An arginine beside the catalytic histidine of SixA, a phosphohistidine phosphatase from Zooshikella, marks the site approached here by a minibinder of 65 residues. All structures and binding effects described below are computed predictions, not measurements.

The target sequence is: MKIMIMRHGEAEATALSDGQRPLTEEGINEVTQVAELVAEEYVVSKIIASPLLRAQQTASLMATGLNLPAVDTLTELAPEHKPESVLKALASEEAEVLLLVSHMPLVDQLAGWLLEGSRMSPIAFPTATVAVLHTDHLAAGVAELERVFLAPS

The starting binder is: LLYHRLYRRLLYEAYEIFLELYEASGGKDEDAYAVMRATWDYDPNNPKTFENFLKAVEKYLEKHQ

Predicted complex (target, then binder):
């Protein structure tokens, strides 16, 4: 299977609440461009996103660019959760190519956990970054880094 | 694009402490929350984001001598 770990696009600094901070215009542009790059190399089976607005907007833009009809929501992808909670929640997931949309520090911790059994990934996660991991199992240290997509400057 | 293992180590060790403080307060410790939010916003391409994290920690320590 392939697990794609994505950090949401650039978000506004202020809103009525943190969970309601929307993407900036630049964040929308970042994600739209990354979606085009991913679509050139991959067919994504399913998108699951954090419930926070900036993640939902990122996932919606990705779904549009990847020709997917829907985005699923997983509360464990919110930023205060840990990699173990995410992997436990995904234990029954059967998608061939799964895109997860989440936040720092969780994206960094989850990628590091799957790649090296570490809470720090070997790669950086600027906004809109997608790390593509290849693995047969959702376990510590068994995944291989296949590809990284960065938003164009 | 500088990616510092030291910066992330400092961020994540502090984050774990402030998350515990925030949860122990029943979600009412707004100063701990400010540190958590600064961690969520960290960007290795933007040095200002690490500076904001340090300022949030300093503010917490000043108020909670």
């Amino acid at each position: 299977m392939k697990i794609m770990i994505m950090r949401h696009g650039e978000a506004e600094a202020t809103a009525l609440s943190d969970g309601q901070r929307p993407l900036t215009e630049e964040g929308i542009n970042e994600v739209t461009q990354v979606a085009e790059l991913v679509a050139e190399e991959y067919v994504v089976s399913k998108i699951i996103a954090s419930p926070l607005l900036r993640a939902q907007q990122t996932a919606s833009l990705m779904a549009t660019g990847l020709n997917l009809p829907a985005v699923d929501t997983l509360t464990e992808l919110a930023p205060e959760h840990k990699p173990e909670s995410v992997l436990k929640a995904l234990a029954s997931e059967e998608a061939e190519v799964l895109l997860l949309v989440s936040h720092m520090p969780l994206v960094d911790q989850l990628a590091g956990w799957l790649l090296e059994g570490s809470r720090m990934s070997p790669i950086a996660f600027p906004t809109a970054t997608v790390a593509v991991l290849h693995t047969d199992h959702l376990a510590a240290g068994v995944a291989e880094l296949e590809r990284v997509f960065l938003a164009p400057s | 694009l500088l990616y510092h293992r030291l910066y992330r180590r400092l961020l994540y060790e502090a984050y774990e402490i402030f998350l515990e403080l925030y949860e122990a307060s029943g979600g009412k410790d707004e100063d701990a929350y400010a540190v958590m939010r600064a961690t969520w916003d960290y960007d290795p391409n933007n040095p200002k984001t690490f500076e904001n994290f340090l300022k949030a920690v300093e503010k917490y320590l000043e108020k909670h001598q």

That arginine, target R7, hydrogen-bonds to the binder's backbone at W40 and Y42, where helix 2 runs into a loop. Nearby, binder R37 and D41 form salt bridges with target D18 and R21, respectively. On helix 1, binder R8 and Y12 converge on target D108 and M120, while binder E16 pairs with target K82. This binder is the initial working design, and each variant is made from, and compared with, the working design of the moment. Residues belong to the binder unless marked as the target's.

The variant R5Y+Y33F ranks better and becomes the working design. On helix 1, R5 only grazes target M120, whereas tyrosine rests against it. On helix 2, F33 likewise turns a marginal contact with target D18 into steady packing. Closer fit at both places may explain the gain, but the contributions cannot be separated.

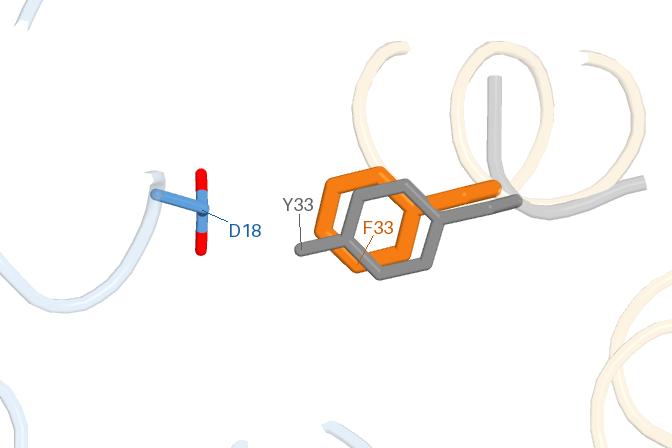
Y33F is shown beside target D18, with the old side chain in gray, the new one in orange and the target in blue. Throughout, dashed lines are the polar contacts of just the one model drawn; some don't hold up in repeat predictions, and the text doesn't count them.

Y5F+A34E is predicted to be strongly deleterious and is dropped. F5 lies against target P122 instead of M120, while position 34 on helix 2 makes no lasting contact as either residue. Target D18 loses its salt bridge with R37 and its packing with W40. The new acid may disturb that region indirectly, although either edit could be responsible.

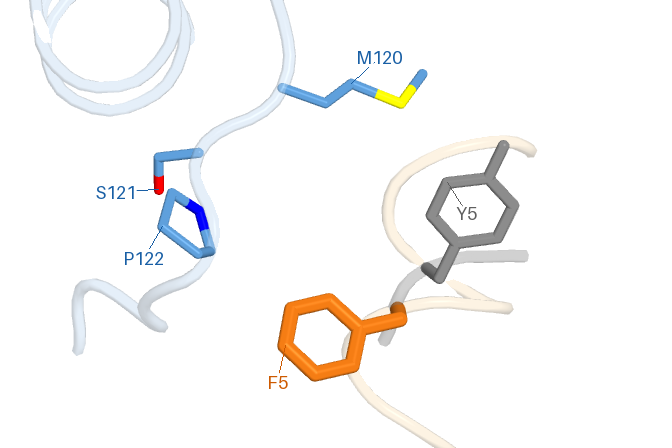
Y5F is shown with target M120, S121 and P122.

D43E, in the loop after helix 2, is expected to help and is carried forward. Aspartate simply lies against target P126. Glutamate keeps that contact and adds a salt bridge to target R7 and hydrogen bonds to both the backbone and side chain of target T127. Since the charge is unchanged, the likely advantage is reach: one more methylene brings the carboxylate to its partners.

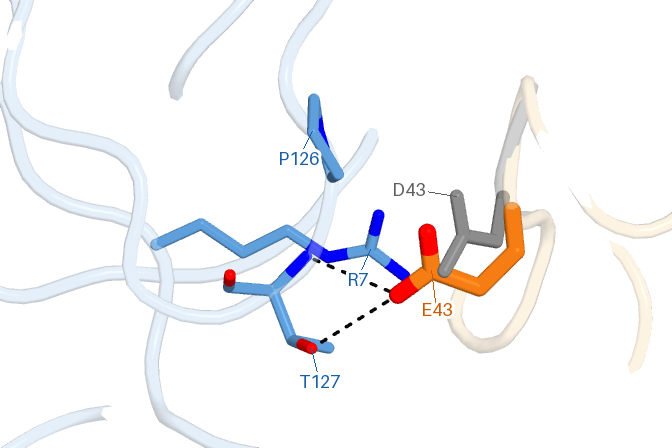
D43E is shown with target R7, P126 and T127.

D41V ranks far worse and is discarded. The aspartate on helix 2 forms a salt bridge with target R21, which valine cannot do, and the variant cannot be placed reliably on the target. The lost charge pair is a plausible cause, though valine's branched side chain is also a poor fit for many helices.

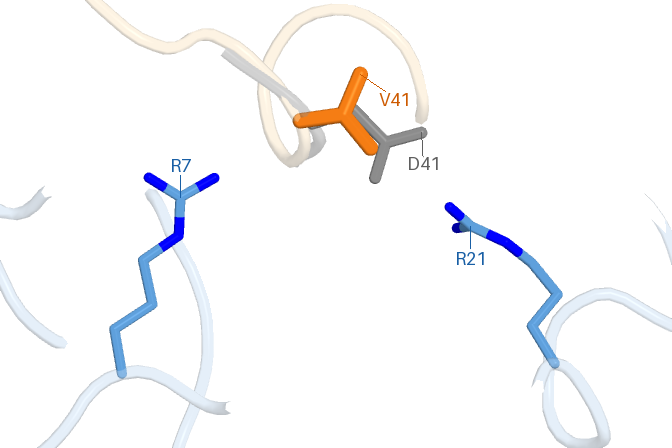
D41V, laid onto the earlier design's pose, is shown with target R7 and R21.

T39V+W40Y is predicted to bind better, and both edits join the working design. Valine replaces threonine's hydroxyl with a methyl and settles against target P105, a nonpolar ring that T39 only brushes. Y40 retains the backbone hydrogen bond to target R7 and the contacts with target D18 and P79, and it also reaches P105. On helix 1, Y15 and L19 now meet target E80. Better packing may outweigh the losses, which include the salt bridge from R37 to target D18, but neither edit can be credited alone.

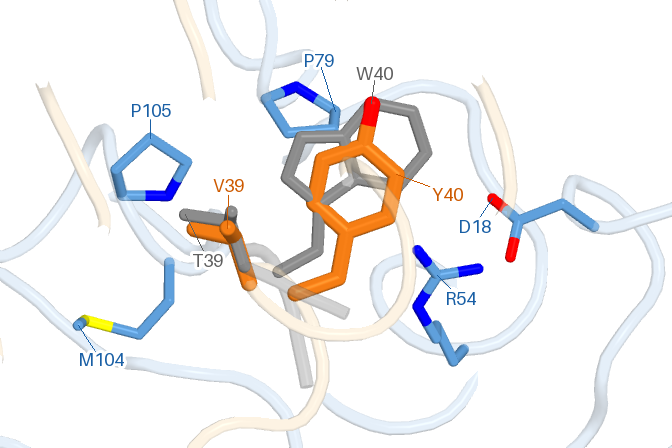
T39V+W40Y is shown with target D18, P79, M104 and P105.

Y5M+R37M is expected to hurt considerably and is set aside. M5 loses hold of target M120. On helix 2, M37 still lies against target R21 and removes a close approach of positive charges, but it gives up the hydrogen bond to the backbone of target A13. Relieving an apparent repulsion does not seem to repay what the pair loses.

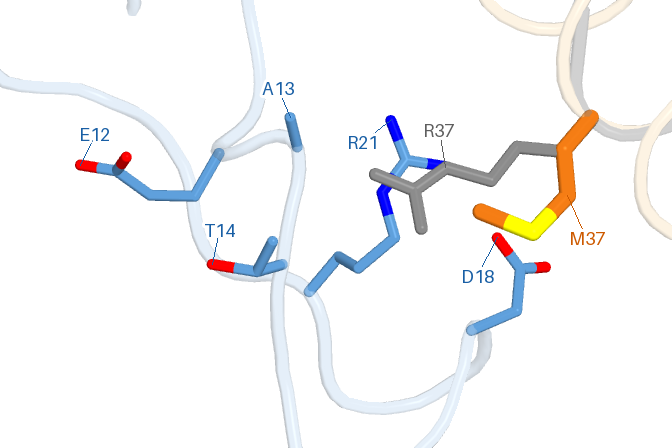
R37M is shown with target A13, D18 and R21.

With Y15W+E16M, the design is predicted to bind far worse, so neither edit stays. The larger ring at position 15 keeps target P105 but trades target E80 for P79, and M16 forfeits the salt bridge to target K82. One helical turn away, Y12 loses its hydrogen bond to target D108 and its packing with target M104 and P105. The damage may therefore extend to how helix 1 is seated.

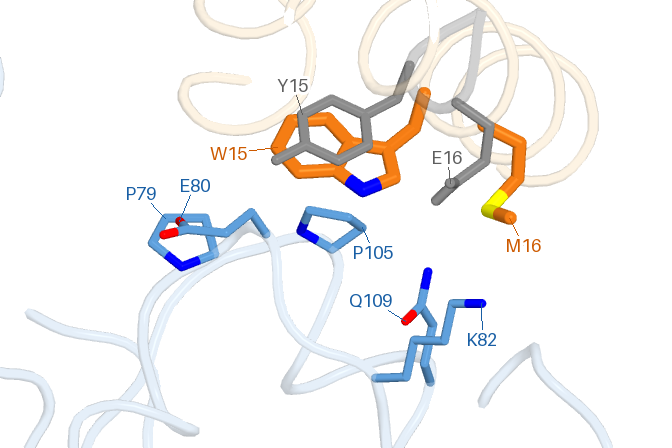
Y15W+E16M is shown with target P79, E80, K82 and P105.

Y5H+E43Q is predicted to be neutral, leaving the working design unchanged. H5 makes no persistent contact with the target. Q43 loses the salt bridge to target R7, yet its amide preserves the hydrogen bonds to target T127. Unless the edits offset each other, this suggests that length and hydrogen bonding matter more than charge at position 43, and that the packing of Y5 is dispensable.

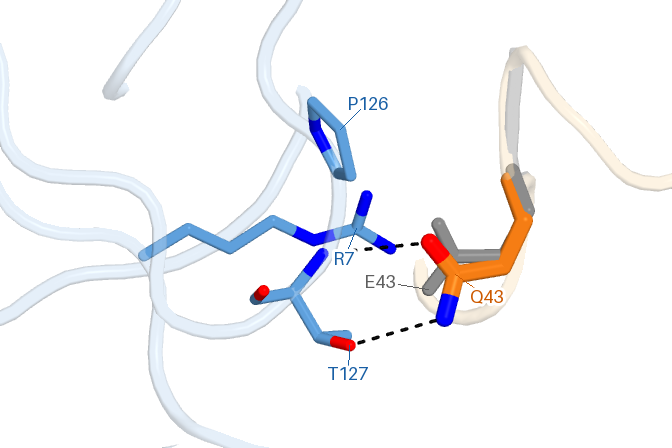
E43Q is shown with target R7, P126 and T127.

Y5I+R37Q ranks worse and is not kept. Isoleucine only skims target M120. Glutamine retains both the hydrogen bond to the backbone of target A13 and the packing against target R21. That bond may be why the penalty is milder than for Y5M+R37M, although the difference at position 5 clouds the comparison.

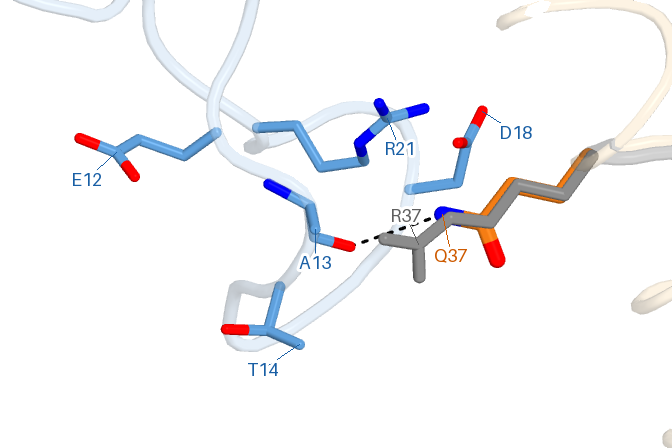
R37Q is shown with target A13, D18 and R21.

L19K, on helix 1, is predicted to be harmless but no improvement, so leucine stays. Lysine keeps the packing against target E80 and adds a hydrogen bond to its backbone. It also brings a positive charge close to target K82, and the attraction and repulsion may roughly cancel.

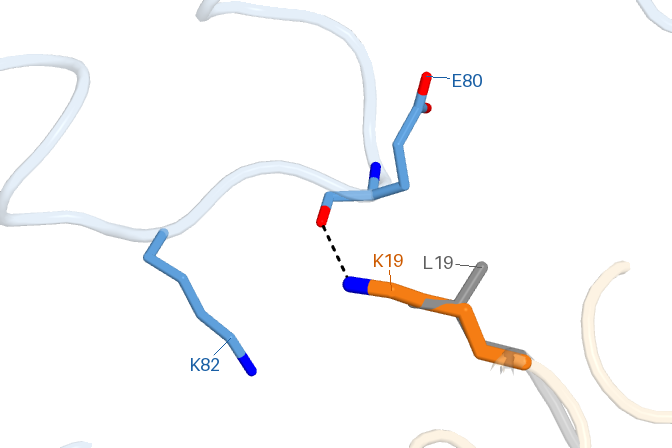
L19K is shown with target E80 and K82.

R8S+Y12F is predicted to be harmful and is dropped. Serine can still hydrogen-bond to target D108, but it lacks arginine's salt bridge there and its reach to target M120 and the backbone of target S121. F12, with no hydroxyl to offer D108, leaves the patch around target M104 and P105 for target Q109 and R119. New contacts between H4 and target I123 apparently fail to compensate. Either edit, or both, could account for the decline.

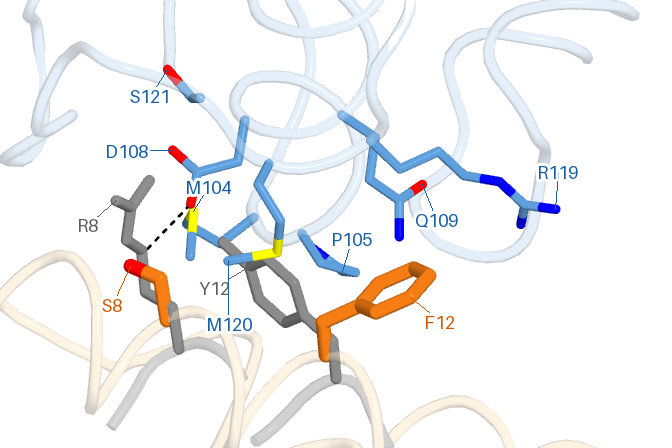
R8S+Y12F is shown with target M104, D108, Q109, R119 and M120.

Y40F is predicted to bind worse, and tyrosine is retained. Phenylalanine makes the same backbone hydrogen bond to target R7 and touches the same target residues, D18, P79 and P105. Elsewhere, Y15 exchanges packing with target E80 for a hydrogen bond to the backbone of target P79. This single edit points to a benefit from the tyrosine hydroxyl, but the contacts do not explain it.

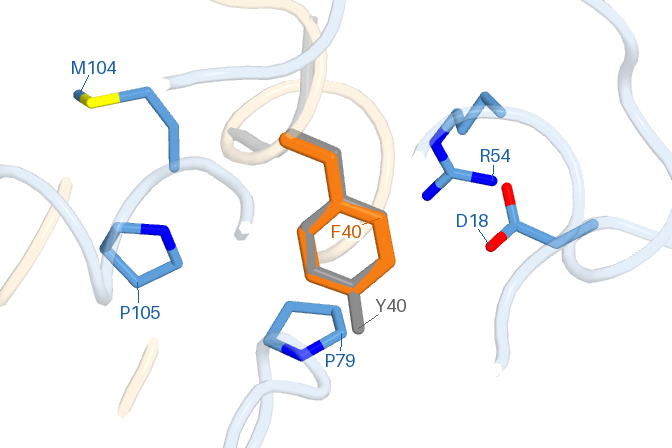
Y40F is shown with target D18, R54, P79 and P105.

Y12D+P44A ranks far worse and is discarded. No dependable binding arrangement emerges. Aspartate removes the ring that covers target M104, P105 and M120, and it would put a negative charge near target D108. In the loop, alanine replaces a proline that rests against target A124 and P126. Chemistry makes Y12D the likelier cause, though the pair does not isolate it.

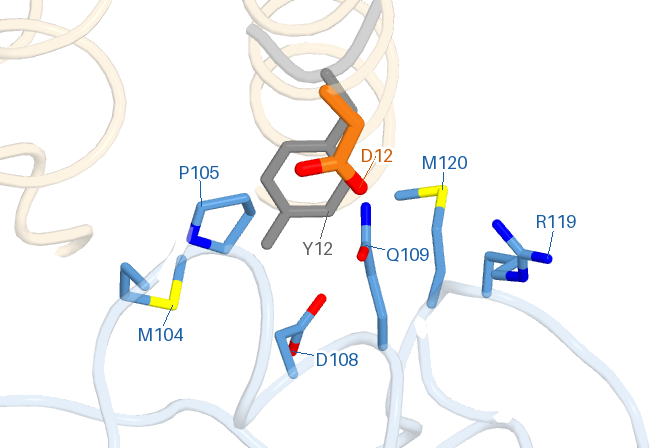
Y12D, laid onto the earlier design's pose, is shown with target M104, P105, D108 and M120.

R37Y+Y40E is expected to hurt greatly and is not adopted. E40 gains salt bridges with target R21 and R54 and hydrogen bonds to target H8 and H103. However, it sits near the like charge of target D18 and abandons target P79 and P105. Meanwhile, Y37 loses the bond to the backbone of target A13, and D41 loses its own bridge to target R21. The new polar contacts seem a poor exchange, perhaps because a carboxylate must shed water to make them.

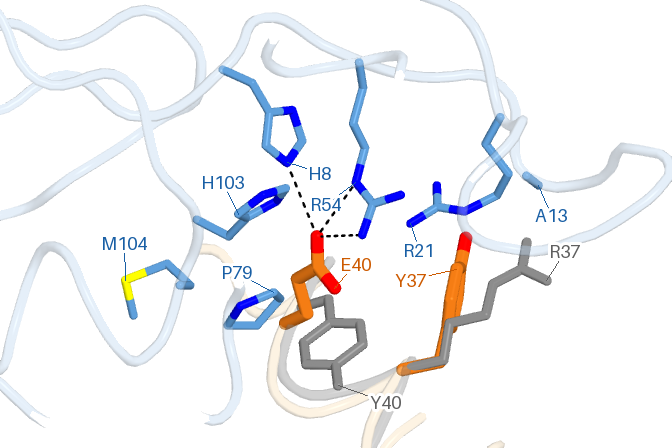
R37Y+Y40E is shown with target H8, A13, R21, R54 and H103.

E43Y is predicted to be highly deleterious, so glutamate remains. Tyrosine leans on target P126 but makes neither the salt bridge to target R7 nor the hydrogen bonds to target T127. Because the Q43 variant also lacks the bridge and holds its rank, the lost T127 bonds, perhaps together with the ring's bulk, are the more probable explanation.

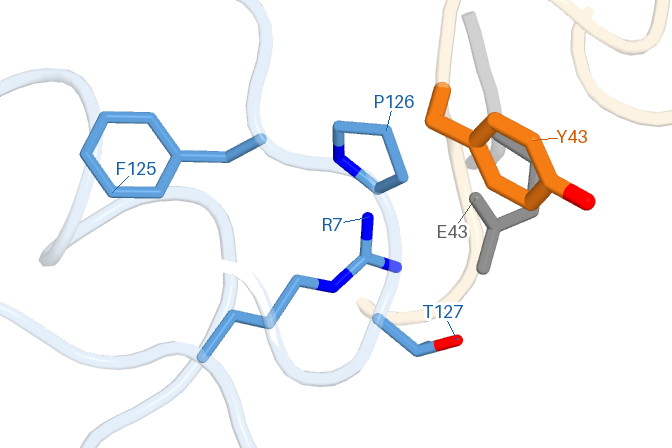
E43Y is shown with target R7, P126 and T127.

H4N+Y12D is predicted to bind far worse and is set aside. The model finds no convincing placement for this binder. H4, on helix 1, has no stable target contact to lose, whereas Y12 packs broadly and hydrogen-bonds to target D108. A similar outcome with a different companion edit strengthens the inference that aspartate is unsuitable at position 12.

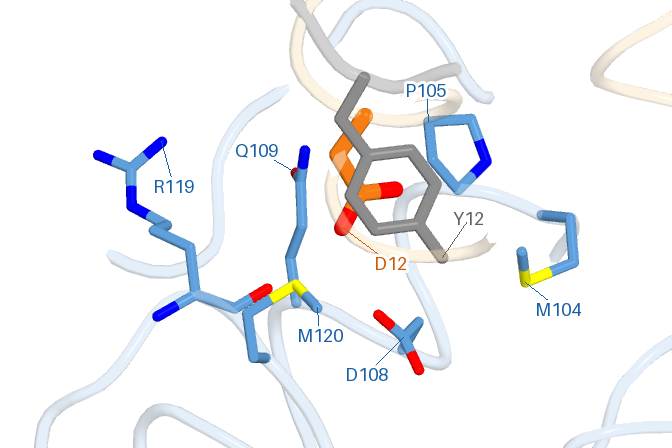
Y12D is shown with target M104, P105, D108 and M120.

V39S+Y40D ranks far worse, and the working design stands. The modelled complex is too uncertain for new contacts to be assigned. Both edits put small polar groups in place of side chains that cover target P105, and D40 would bring an acid near target D18. The result agrees with the E40 variant in suggesting that position 40 needs a ring, though neither acid is tested alone.

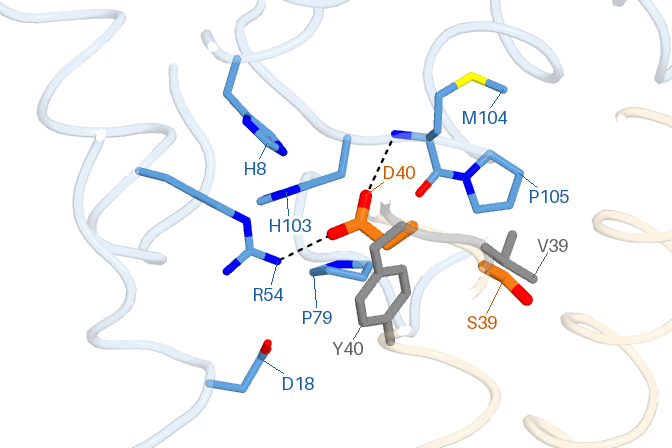
V39S+Y40D is shown with target D18, P79, M104 and P105.

F33Y+Y42G is predicted to be very harmful and is dropped. Restoring tyrosine at position 33 loses the packing against target D18, and G42 loses the backbone hydrogen bond to target R7. Glycine has the atoms to make that bond, so its flexibility may be letting the loop change shape. Y40 also slips off target P105. The share of each edit remains unresolved.

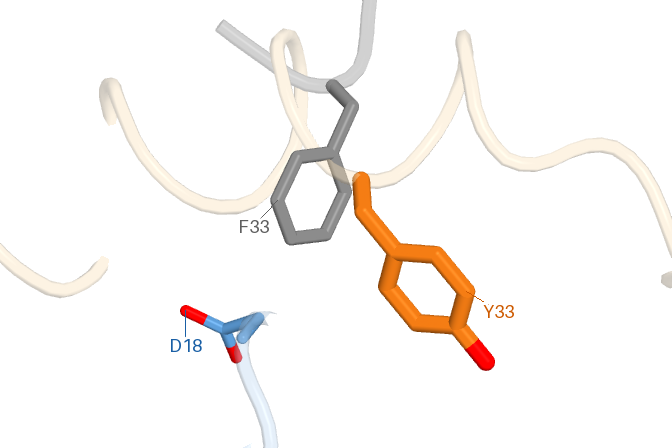
F33Y is shown with target D18.

The best design overall is thus R5Y+Y33F+T39V+W40Y+D43E. It ranks far better than the starting binder, and its interface is predicted with confidence.

Its sequence is: LLYHYLYRRLLYEAYEIFLELYEASGGKDEDAFAVMRAVYDYEPNNPKTFENFLKAVEKYLEKHQ

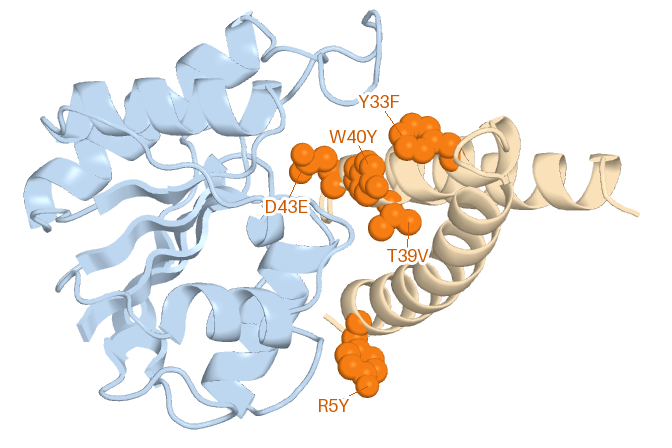
The whole final complex is shown with the target in pale blue, the binder in pale orange and the side chains that differ from the start as orange spheres.

Against SixA, the predictions favor a binder whose second helix and following loop present backbone hydrogen bonds to target R7 from positions 40 and 42. Tyrosine is preferred at 40, with a small nonpolar neighbor such as valine at 39, the pair covering target P79 and P105. Position 41 favors an acid facing target R21. Position 43 favors a side chain with the length and polarity to hydrogen-bond to target T127, which glutamate supplies and glutamine apparently can too. Arginine at 37 and phenylalanine at 33 are also favored, though only on the evidence of paired edits.

On helix 1, again judging from paired edits, the predictions favor tyrosine at 12, with its ring on target M104, P105 and M120 and its hydroxyl on target D108. It is supported by arginine at 8, tyrosine at 15 and an acid at 16 opposite target K82. Positions 5 and 19 appear to allow some latitude. The predictions argue against acids at 12 or 40, valine at 41, glycine at 42 and a bulky ring at 43, and against adding charged contacts at the expense of the aromatic packing already in place.